Biochemist: This site on the NIF system FeS cluster assembly NifU N-terminal domain-containing protein mixes greasy helical side chains with acids and bases. How does a nanobody cover the former without burying the latter unpartnered?

The target sequence is: MRRRSFSMALSRLDSLYMAVVADHSKSPHHHGVLPNVEQLQLNNPTCGDVINLSVKFDGDMIEDIAFAGDGCTISTASSSMMTDAVIGKTKEEALELAEIFSLMIQGNHKVDEDKLGEAKLLAGVSKFPQRIKCATLSWNALKMAIERSEL

The starting nanobody is: DVQLVESGGGLVQPGGSLRLSCAASGFTSDNYIMGWFRQAPGKEREFIGGIRWSSGRTYYAVSVKGRFTISRDNSKNTLYLQMNSLRPEDTAVYYCAAVDLSSKSYYDMLDYWGQGTLVTVSS

Predicted complex (target, then binder):
């Protein structure tokens, strides 16, 4: 028996989902820094995760996005999945996706999670409140980047 | 209609090797995960390892790392489990499983299981 009390909040297939999480963590999509774009840094002081987010806007559109920083497996995978979900979307669509993710990670599964793409695989984190901040860091940085662009 | 068919189980001596196969059919894309589980008599089903089909990235349980290797033949849509240095405690029914990641939500994702193939490592 590999896992007991912690795994009681996860399905029997959670170990299969680790392959997707591991892929996004070890070979993250949109990893790096965009040239000539101001970086937004956000950190989670509880776990030490740091994201440096670069978002290039073309009017109301997210034209390009990249992230860097130092994070755990969950925060890195979530960042990779977030960039896949929001690239090419409008600021309004991206904020909607951030809200859908926030509700999902808090246990509300009555929203259209399909729009999140692979980020829906992080739904199981809602059963581990200590991991929610890891999963949400990149999405919070995205919201801040959009807010700053409106000033 | 997704189907998973395992083969290759049997009787093997301790220290021996065996290769299991799982032929998959019915997936409409490569957006799925496949993996191997086993269940020994009187024990809960145990994860062995898996593969993200689209990327080919593999992941292994600590209990089998270094002895078992997951591979695939993408042209035959077939997953393999190479088991080396087999021990009596590896005796179990081995199951192929898959999850289709293309569903609308986490709770709507469907999982698929083969019927299992028995591996016996005699002491």
């Amino acid at each position: 028996m590999r896992r007991r009390s912690f795994s009681m909040a996860l399905s029997r297939l959670d170990s299969l989902y680790m392959a997707v999480v591991a892929d996004h963590s070890k070979s993250p999509h949109h990893h790096g820094v965009l040239p000539n774009v101001e970086q937004l840094q956000l950190n989670n002081p509880t776990c030490g995760d740091v994201i440096n987010l670069s978002v290039k806007f073309d009017g109301d559109m997210i034209e390009d996005i990249a992230f860097a920083g130092d994070g755990c497996t969950i925060s890195t995978a979530s960042s990779s999945m977030m960039t896949d979900a929001v690239i090419g979307k409008t600021k309004e669509e991206a904020l909607e996706l951030a809200e859908i993710f926030s509700l999902m990670i808090q246990g509300n599964h009555k929203v259209d999670e399909d729009k999140l793409g692979e980020a829906k695989l992080l739904a199981g984190v809602s059963k581990f409140p200590q991991r929610i901040k890891c999963a949400t860091l990149s999405w919070n940085a995205l919201k801040m980047a959009i807010e700053r662009s409106e000033l | 209609d997704v189907q998973l068919v395992e083969s290759g189980g049997g009787l093997v001596q301790p220290g021996g090797s065996l290769r299991l196969s799982c032929a998959a059919s019915g997936f409409t894309s490569d957006n799925y995960i496949m993996g191997w589980f086993r269940q020994a008599p009187g024990k809960e089903r145990e994860f062995i390892g898996g593969i993200r089909w689209s990327s080919g990235r593999t992941y292994y349980a600590v209990s089998v790392k270094g002895r078992f290797t997951i591979s695939r033949d993408n042209s035959k849509n077939t997953l393999y489990l190479q088991m080396n240095s087999l021990r009596p405690e590896d005796t179990a029914v081995y199951y192929c499983a898959a999850v289709d990641l293309s569903s609308k939500s986490y709770y709507d994702m469907l999982d698929y299981w083969g019927q299992g193939t028995l591996v016996t490592v005699s002491s």

Structural biologist: All structures and binding outcomes here are computational estimates, not measurements. Numbering runs sequentially along each chain, without an antibody scheme, and each mutant is compared with the working design, the best so far.

Biochemist: What happens with Met34Tyr, Arg52Gly and Ser105Val, one in each of the binder's CDR loops?

Structural biologist: The modelled interaction gets much weaker. Binder Arg52 originally lies against target Val20 and pairs with Asp23 and Glu118, which glycine cannot do. The other two hardly reach the target, but without a reliable mutant pose, no single mutation takes the blame.

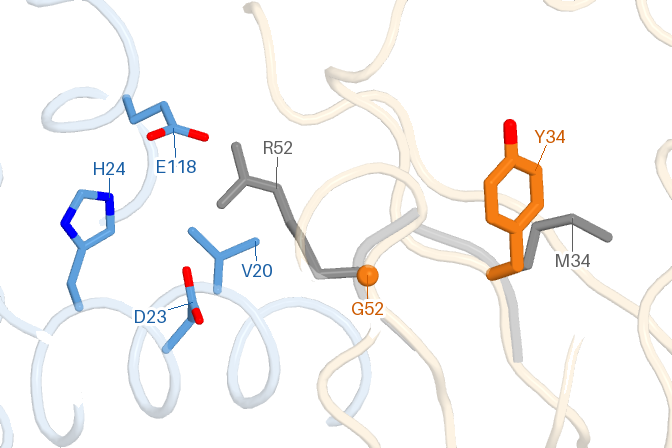
Arg52Gly and Met34Tyr are overlaid on the earlier pose near target Val20, Asp23 and Glu118, with old side chains gray, new ones orange and target residues blue. Dashes in these pictures mark polar contacts in a single prediction; a bond that most other predictions lack is treated as absent in the text.

Biochemist: And Ser105Tyr alone, in CDR3?

Structural biologist: It is expected to reduce affinity. Serine just grazes target Glu113 and Lys120. A ring may not fit there, though the mutant's placement is too uncertain to tell.

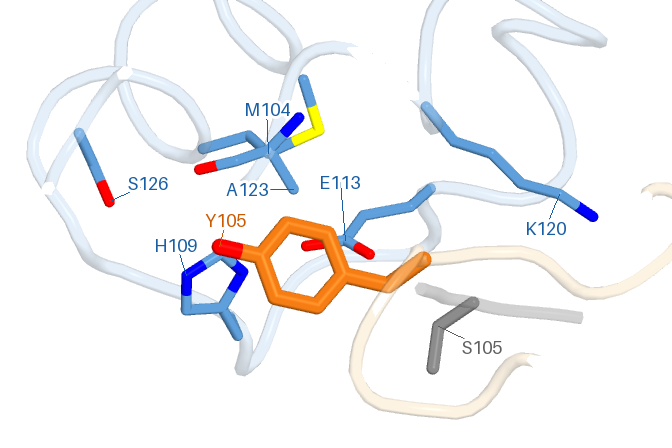
Ser105Tyr is overlaid on the earlier pose near target His109, Glu113 and Lys120.

Biochemist: What about Arg57Lys in CDR2?

Structural biologist: The calculation disfavors it. Arginine forms a salt bridge with target Asp23 and a hydrogen bond to Ser27, beside the like-charged Lys26. Lysine gives no dependable pose, so positive charge alone seems insufficient.

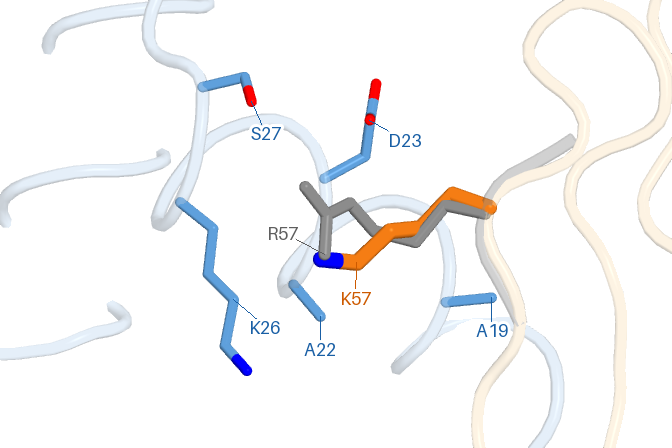
Arg57Lys is overlaid on the earlier pose near target Asp23, Lys26 and Ser27.

Biochemist: How does Asp111Glu in CDR3 fare?

Structural biologist: It is expected to enhance affinity and joins the working design. Both acids rest against target Leu13, but glutamate also hydrogen-bonds to Tyr17, plausibly because its extra methylene adds reach. The pose shifts too, and binder Arg52 loses its salt bridge to target Glu118.

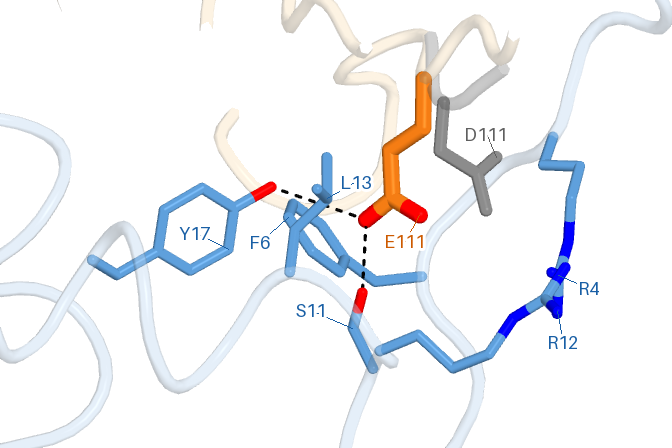
Asp111Glu is shown with target Ser11, Leu13 and Tyr17.

Biochemist: And Met109Phe, in the same loop?

Structural biologist: That is a far poorer predicted binder. Methionine lies against target Tyr17 and Lys120. Its flexible chain may settle where a rigid ring cannot, but there is no trustworthy mutant pose to confirm that.

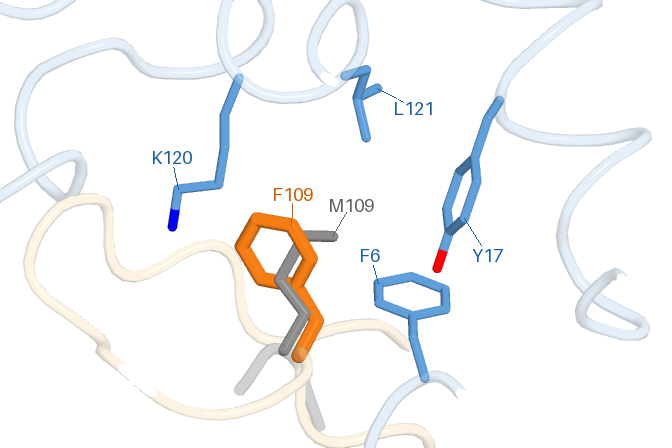
Met109Phe is overlaid on the earlier pose near target Tyr17, Lys120 and Leu121.

Biochemist: What do Ser103Arg, Ser105Thr and Met109Leu do together in CDR3?

Structural biologist: The predicted effect is negative. Arginine keeps the backbone hydrogen bond to target Lys120 but loses serine's additional one. Leucine only brushes target Tyr17, and threonine stays peripheral. Either loss could matter, even though binder Arg52 regains its salt bridge.

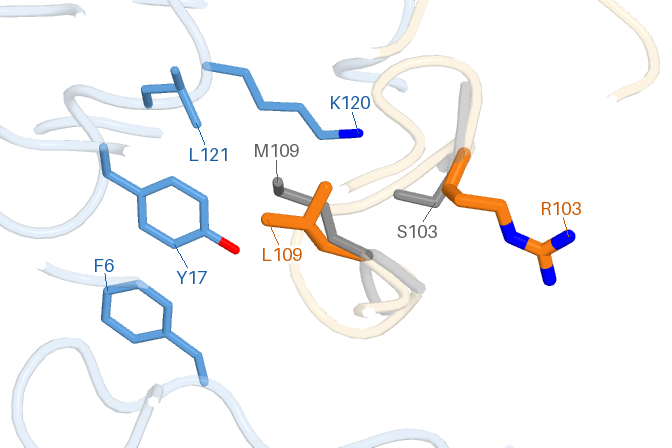
Met109Leu and Ser103Arg are shown with target Tyr17 and Lys120.

Biochemist: And the CDR3 combination Val99Ile, Ser102Lys and Lys104Leu?

Structural biologist: It is strongly disfavored by the calculation. Beforehand, binder Val99 meets target Tyr17, while binder Lys104 lies against target Asp112 and bonds backbone to backbone with Glu113. Removing a positive charge beside those acids might hurt, but the mutant cannot be placed reliably, and the cause stays open.

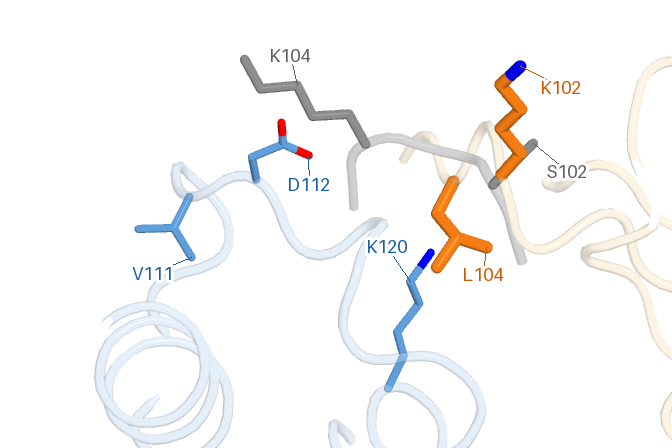
Lys104Leu and Ser102Lys are overlaid on the earlier pose near target Asp112 and Lys120.

Biochemist: What about Met109Trp?

Structural biologist: The modelled interaction gets weaker. The indole keeps target Tyr17 and reaches Gly117, Glu118 and Leu121, but leaves Lys120 as the pose shifts. Since it does less harm than phenylalanine, size alone cannot explain the preference for methionine.

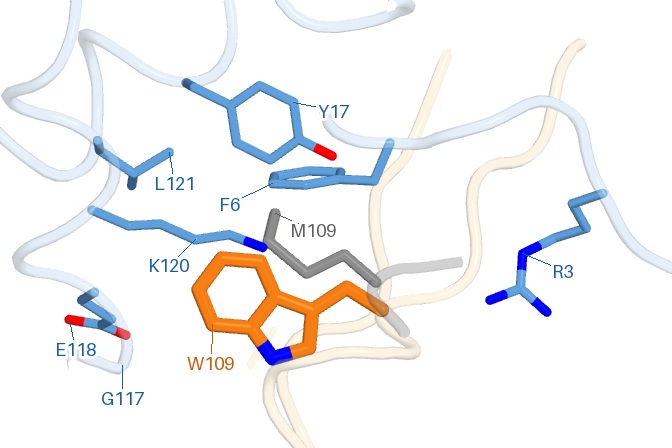
Met109Trp is shown near target Tyr17, Glu118 and Leu121, with the old binder overlaid on the new pose.

Biochemist: How does Lys104Arg compare?

Structural biologist: Predicted affinity is essentially unchanged, so lysine stays. Arginine keeps the backbone bond to target Glu113 and adds a salt bridge with Asp112, whose benefit may be offset by the cost of shedding water.

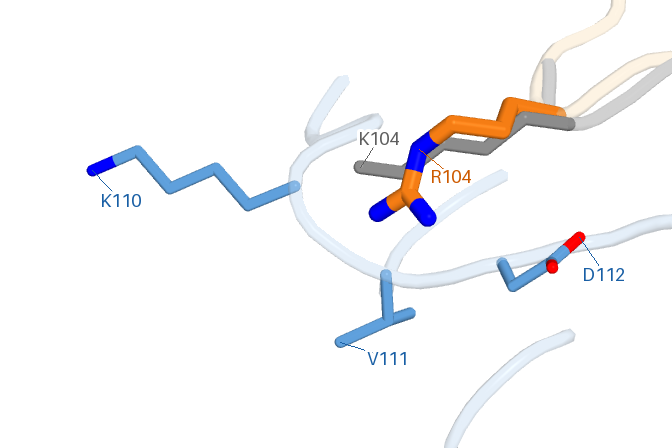
Lys104Arg is shown with target Lys110, Val111 and Asp112.

Biochemist: Suppose Lys104Arg comes with Arg52Tyr in CDR2 and Tyr106Phe in CDR3?

Structural biologist: This is a better predicted binder, and all three carry forward. Binder Tyr52 lies against target Glu118, as arginine does. Binder Arg104 leaves target Asp112 to hydrogen-bond with the Lys110 backbone. Binder Phe106 adds target Leu121 to its contacts with Lys120 and Ala123, and dropping the hydroxyl may suit that nonpolar patch. Lys104Arg is neutral alone, but the shares of credit here are unknown.

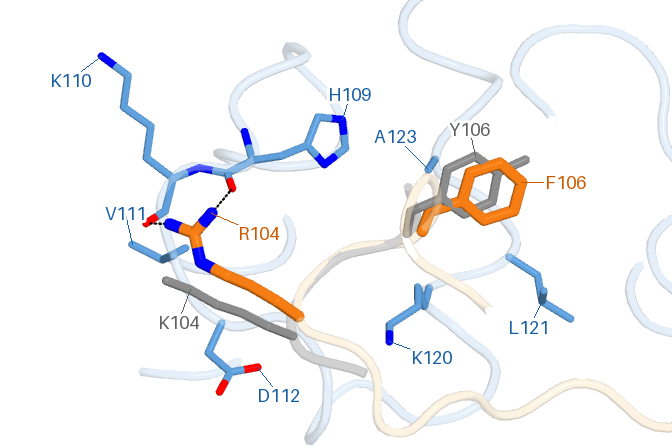
Tyr106Phe and Lys104Arg are shown with target Lys110, Lys120, Leu121 and Ala123.

Biochemist: What does Leu110Pro do in CDR3?

Structural biologist: It is expected to reduce affinity sharply. Leucine only skims target Arg4, and proline makes no lasting contact. Yet the pose shifts, and binder residues 57, 103 and 104 lose hydrogen bonds, suggesting that proline's constrained backbone distorts the loop.

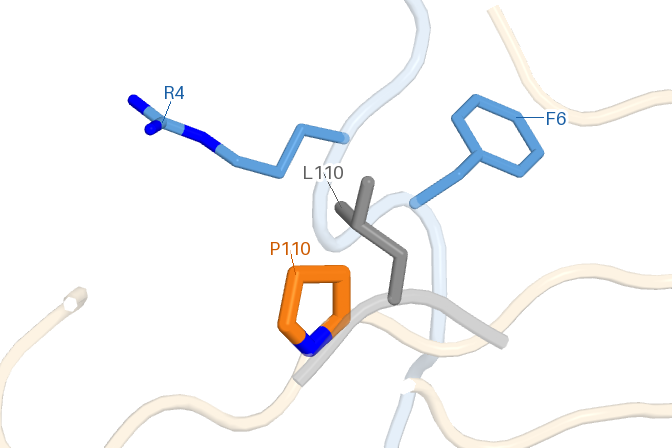
Leu110Pro is shown with target Arg4 and Phe6.

Biochemist: And nearby Tyr107Asp?

Structural biologist: The predicted effect is about neutral, and tyrosine is retained. Its ring rests on target Met8 and His109, whereas aspartate scarcely reaches Arg4 and His109. That packing apparently contributes little.

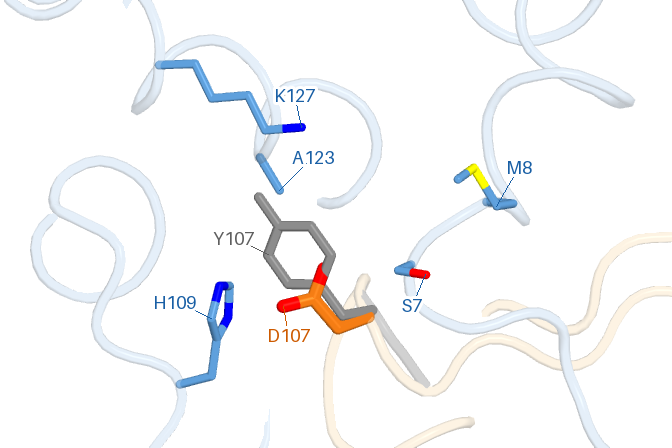
Tyr107Asp is shown with target Met8 and His109.

Biochemist: What about Leu101Gly, also in CDR3?

Structural biologist: The calculation heavily disfavors it. Leucine's backbone hydrogen-bonds to target Lys120. Glycine could do likewise but may loosen the loop, a guess given that no convincing pose emerges.

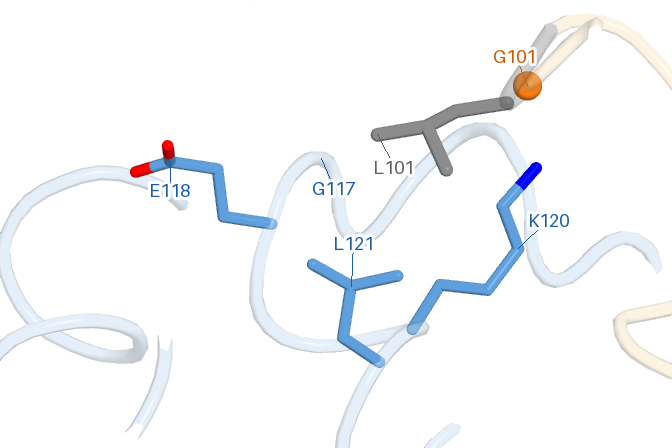
Leu101Gly is shown with target Glu118, Lys120 and Leu121.

Biochemist: Back in CDR2, how does Arg57His fare?

Structural biologist: The modelled interaction gets stronger, so histidine enters the working design. It stays against target His29 while giving up arginine's salt bridge to Asp23 and hydrogen bonds to Ser27 and His29. A compact, mostly neutral ring may suit this spot, but the contacts do not explain the gain.

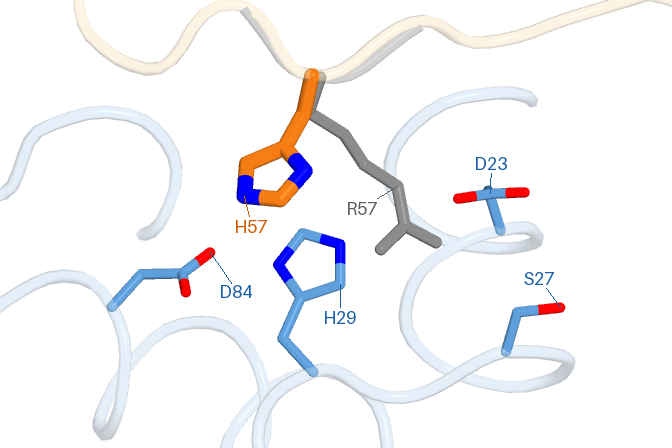
Arg57His is shown with target Asp23, Ser27 and His29.

Biochemist: And Phe106Leu, Met109Val and Glu111Ile together in CDR3?

Structural biologist: The predicted effect is strongly negative. In a shifted pose, binder residues 106 and 109 both leave target Tyr17, Lys120 and Leu121. Isoleucine keeps target Leu13 but cannot make glutamate's hydrogen bonds to Ser11 and Tyr17. The grip around Tyr17 seems to unravel, though no mutation is isolated.

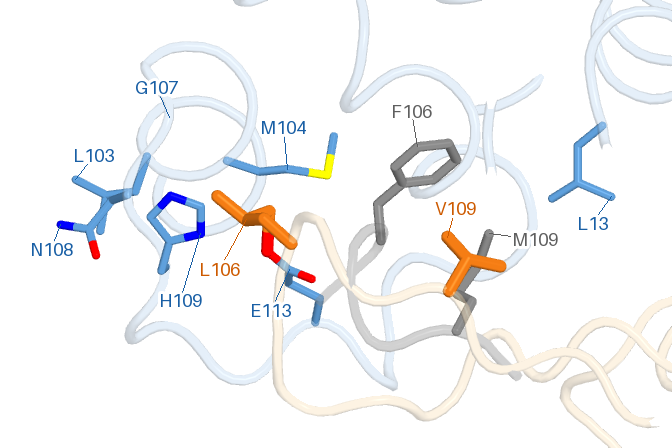
Phe106Leu and Met109Val are shown with target Leu13, Met104, His109 and Glu113.

Biochemist: What happens with Ser102Tyr in that loop?

Structural biologist: It makes a much poorer predicted binder. Serine grazes target Asp114 and Lys120. Tyrosine settles against Asp114, but binder Arg104 loses its hydrogen bonds to the backbone of target Lys110 and Glu113. The ring may be displacing the neighboring stretch of loop.

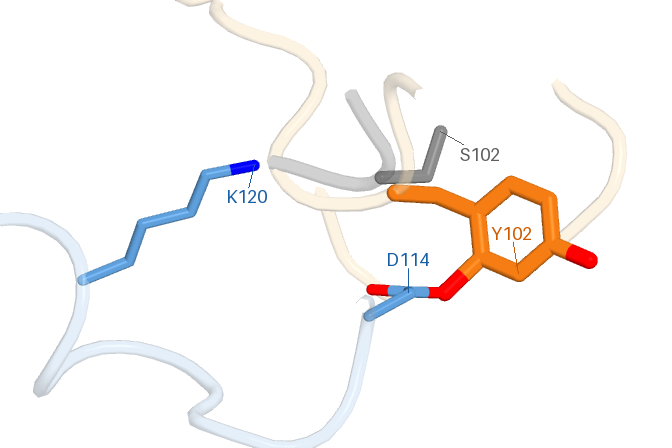
Ser102Tyr is shown with target Asp114 and Lys120.

Biochemist: And Leu101Thr?

Structural biologist: Expected affinity falls steeply. Threonine keeps the backbone bond to target Lys120 but loses leucine's packing against Glu118, and binder Asn31 and Ser103 lose hydrogen bonds. Taken with the glycine mutant, this suggests that leucine's side chain helps position the loop.

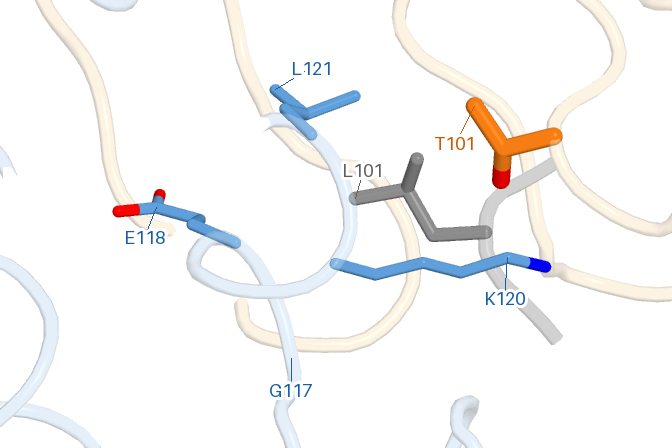
Leu101Thr is shown with target Glu118, Lys120 and Leu121.

Biochemist: What does Val99Ile do alone?

Structural biologist: It is disfavored by the calculation. Valine contacts target Leu13 and Tyr17, while isoleucine trades Leu13 for Leu16 and Leu121. Binder Phe47, Arg104 and Ser105 lose contacts, so the extra carbon may nudge the interface out of register.

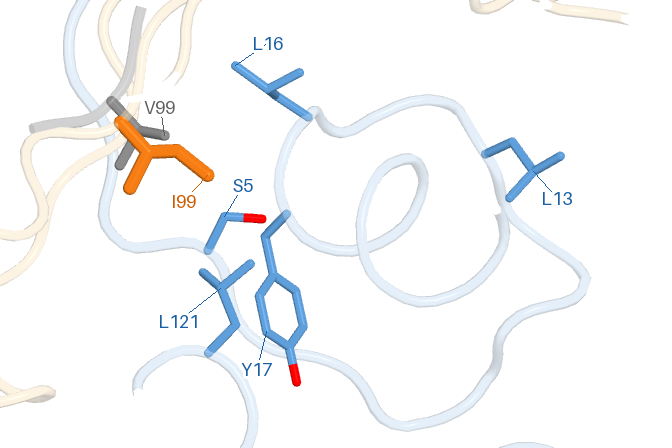
Val99Ile is shown with target Leu13, Leu16, Tyr17 and Leu121.

Biochemist: Which design comes out best overall?

Structural biologist: The one carrying Arg52Tyr, Arg57His, Lys104Arg, Tyr106Phe and Asp111Glu. It is a far better predicted binder than the start, with a confidently modelled interface.

Its sequence is: DVQLVESGGGLVQPGGSLRLSCAASGFTSDNYIMGWFRQAPGKEREFIGGIYWSSGHTYYAVSVKGRFTISRDNSKNTLYLQMNSLRPEDTAVYYCAAVDLSSRSFYDMLEYWGQGTLVTVSS

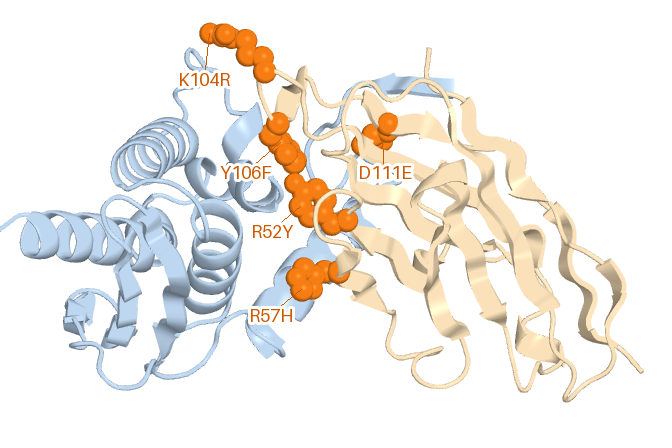
The final complex has the target pale blue and the binder pale orange, with side chains that differ from the start as orange spheres.

Biochemist: So what does this target want from a binder?

Structural biologist: The predictions favor a closely fitted nonpolar cover for target Leu13, Leu16, Tyr17 and Leu121. Binder Val99, flexible Met109 and aromatic Phe106 supply it, alongside the unvaried Ile33, Phe37 and Phe47. Around that cover, they favor hydrogen bonds from binder Glu111 to target Ser11 and Tyr17, from binder Leu101 and Ser103 to target Lys120, and from a basic residue at binder position 104 to the target backbone. In CDR2 they favor histidine at 57, with tyrosine at 52 supported only in combination.

On the binder, they disfavor bulky rings at 102 and 105, aromatics at 109, isoleucine at 99, glycine or threonine at 101, proline at 110 and lysine at 57. Preserving the fit of CDR3 appears to matter more to predicted affinity than adding contacts or salt bridges.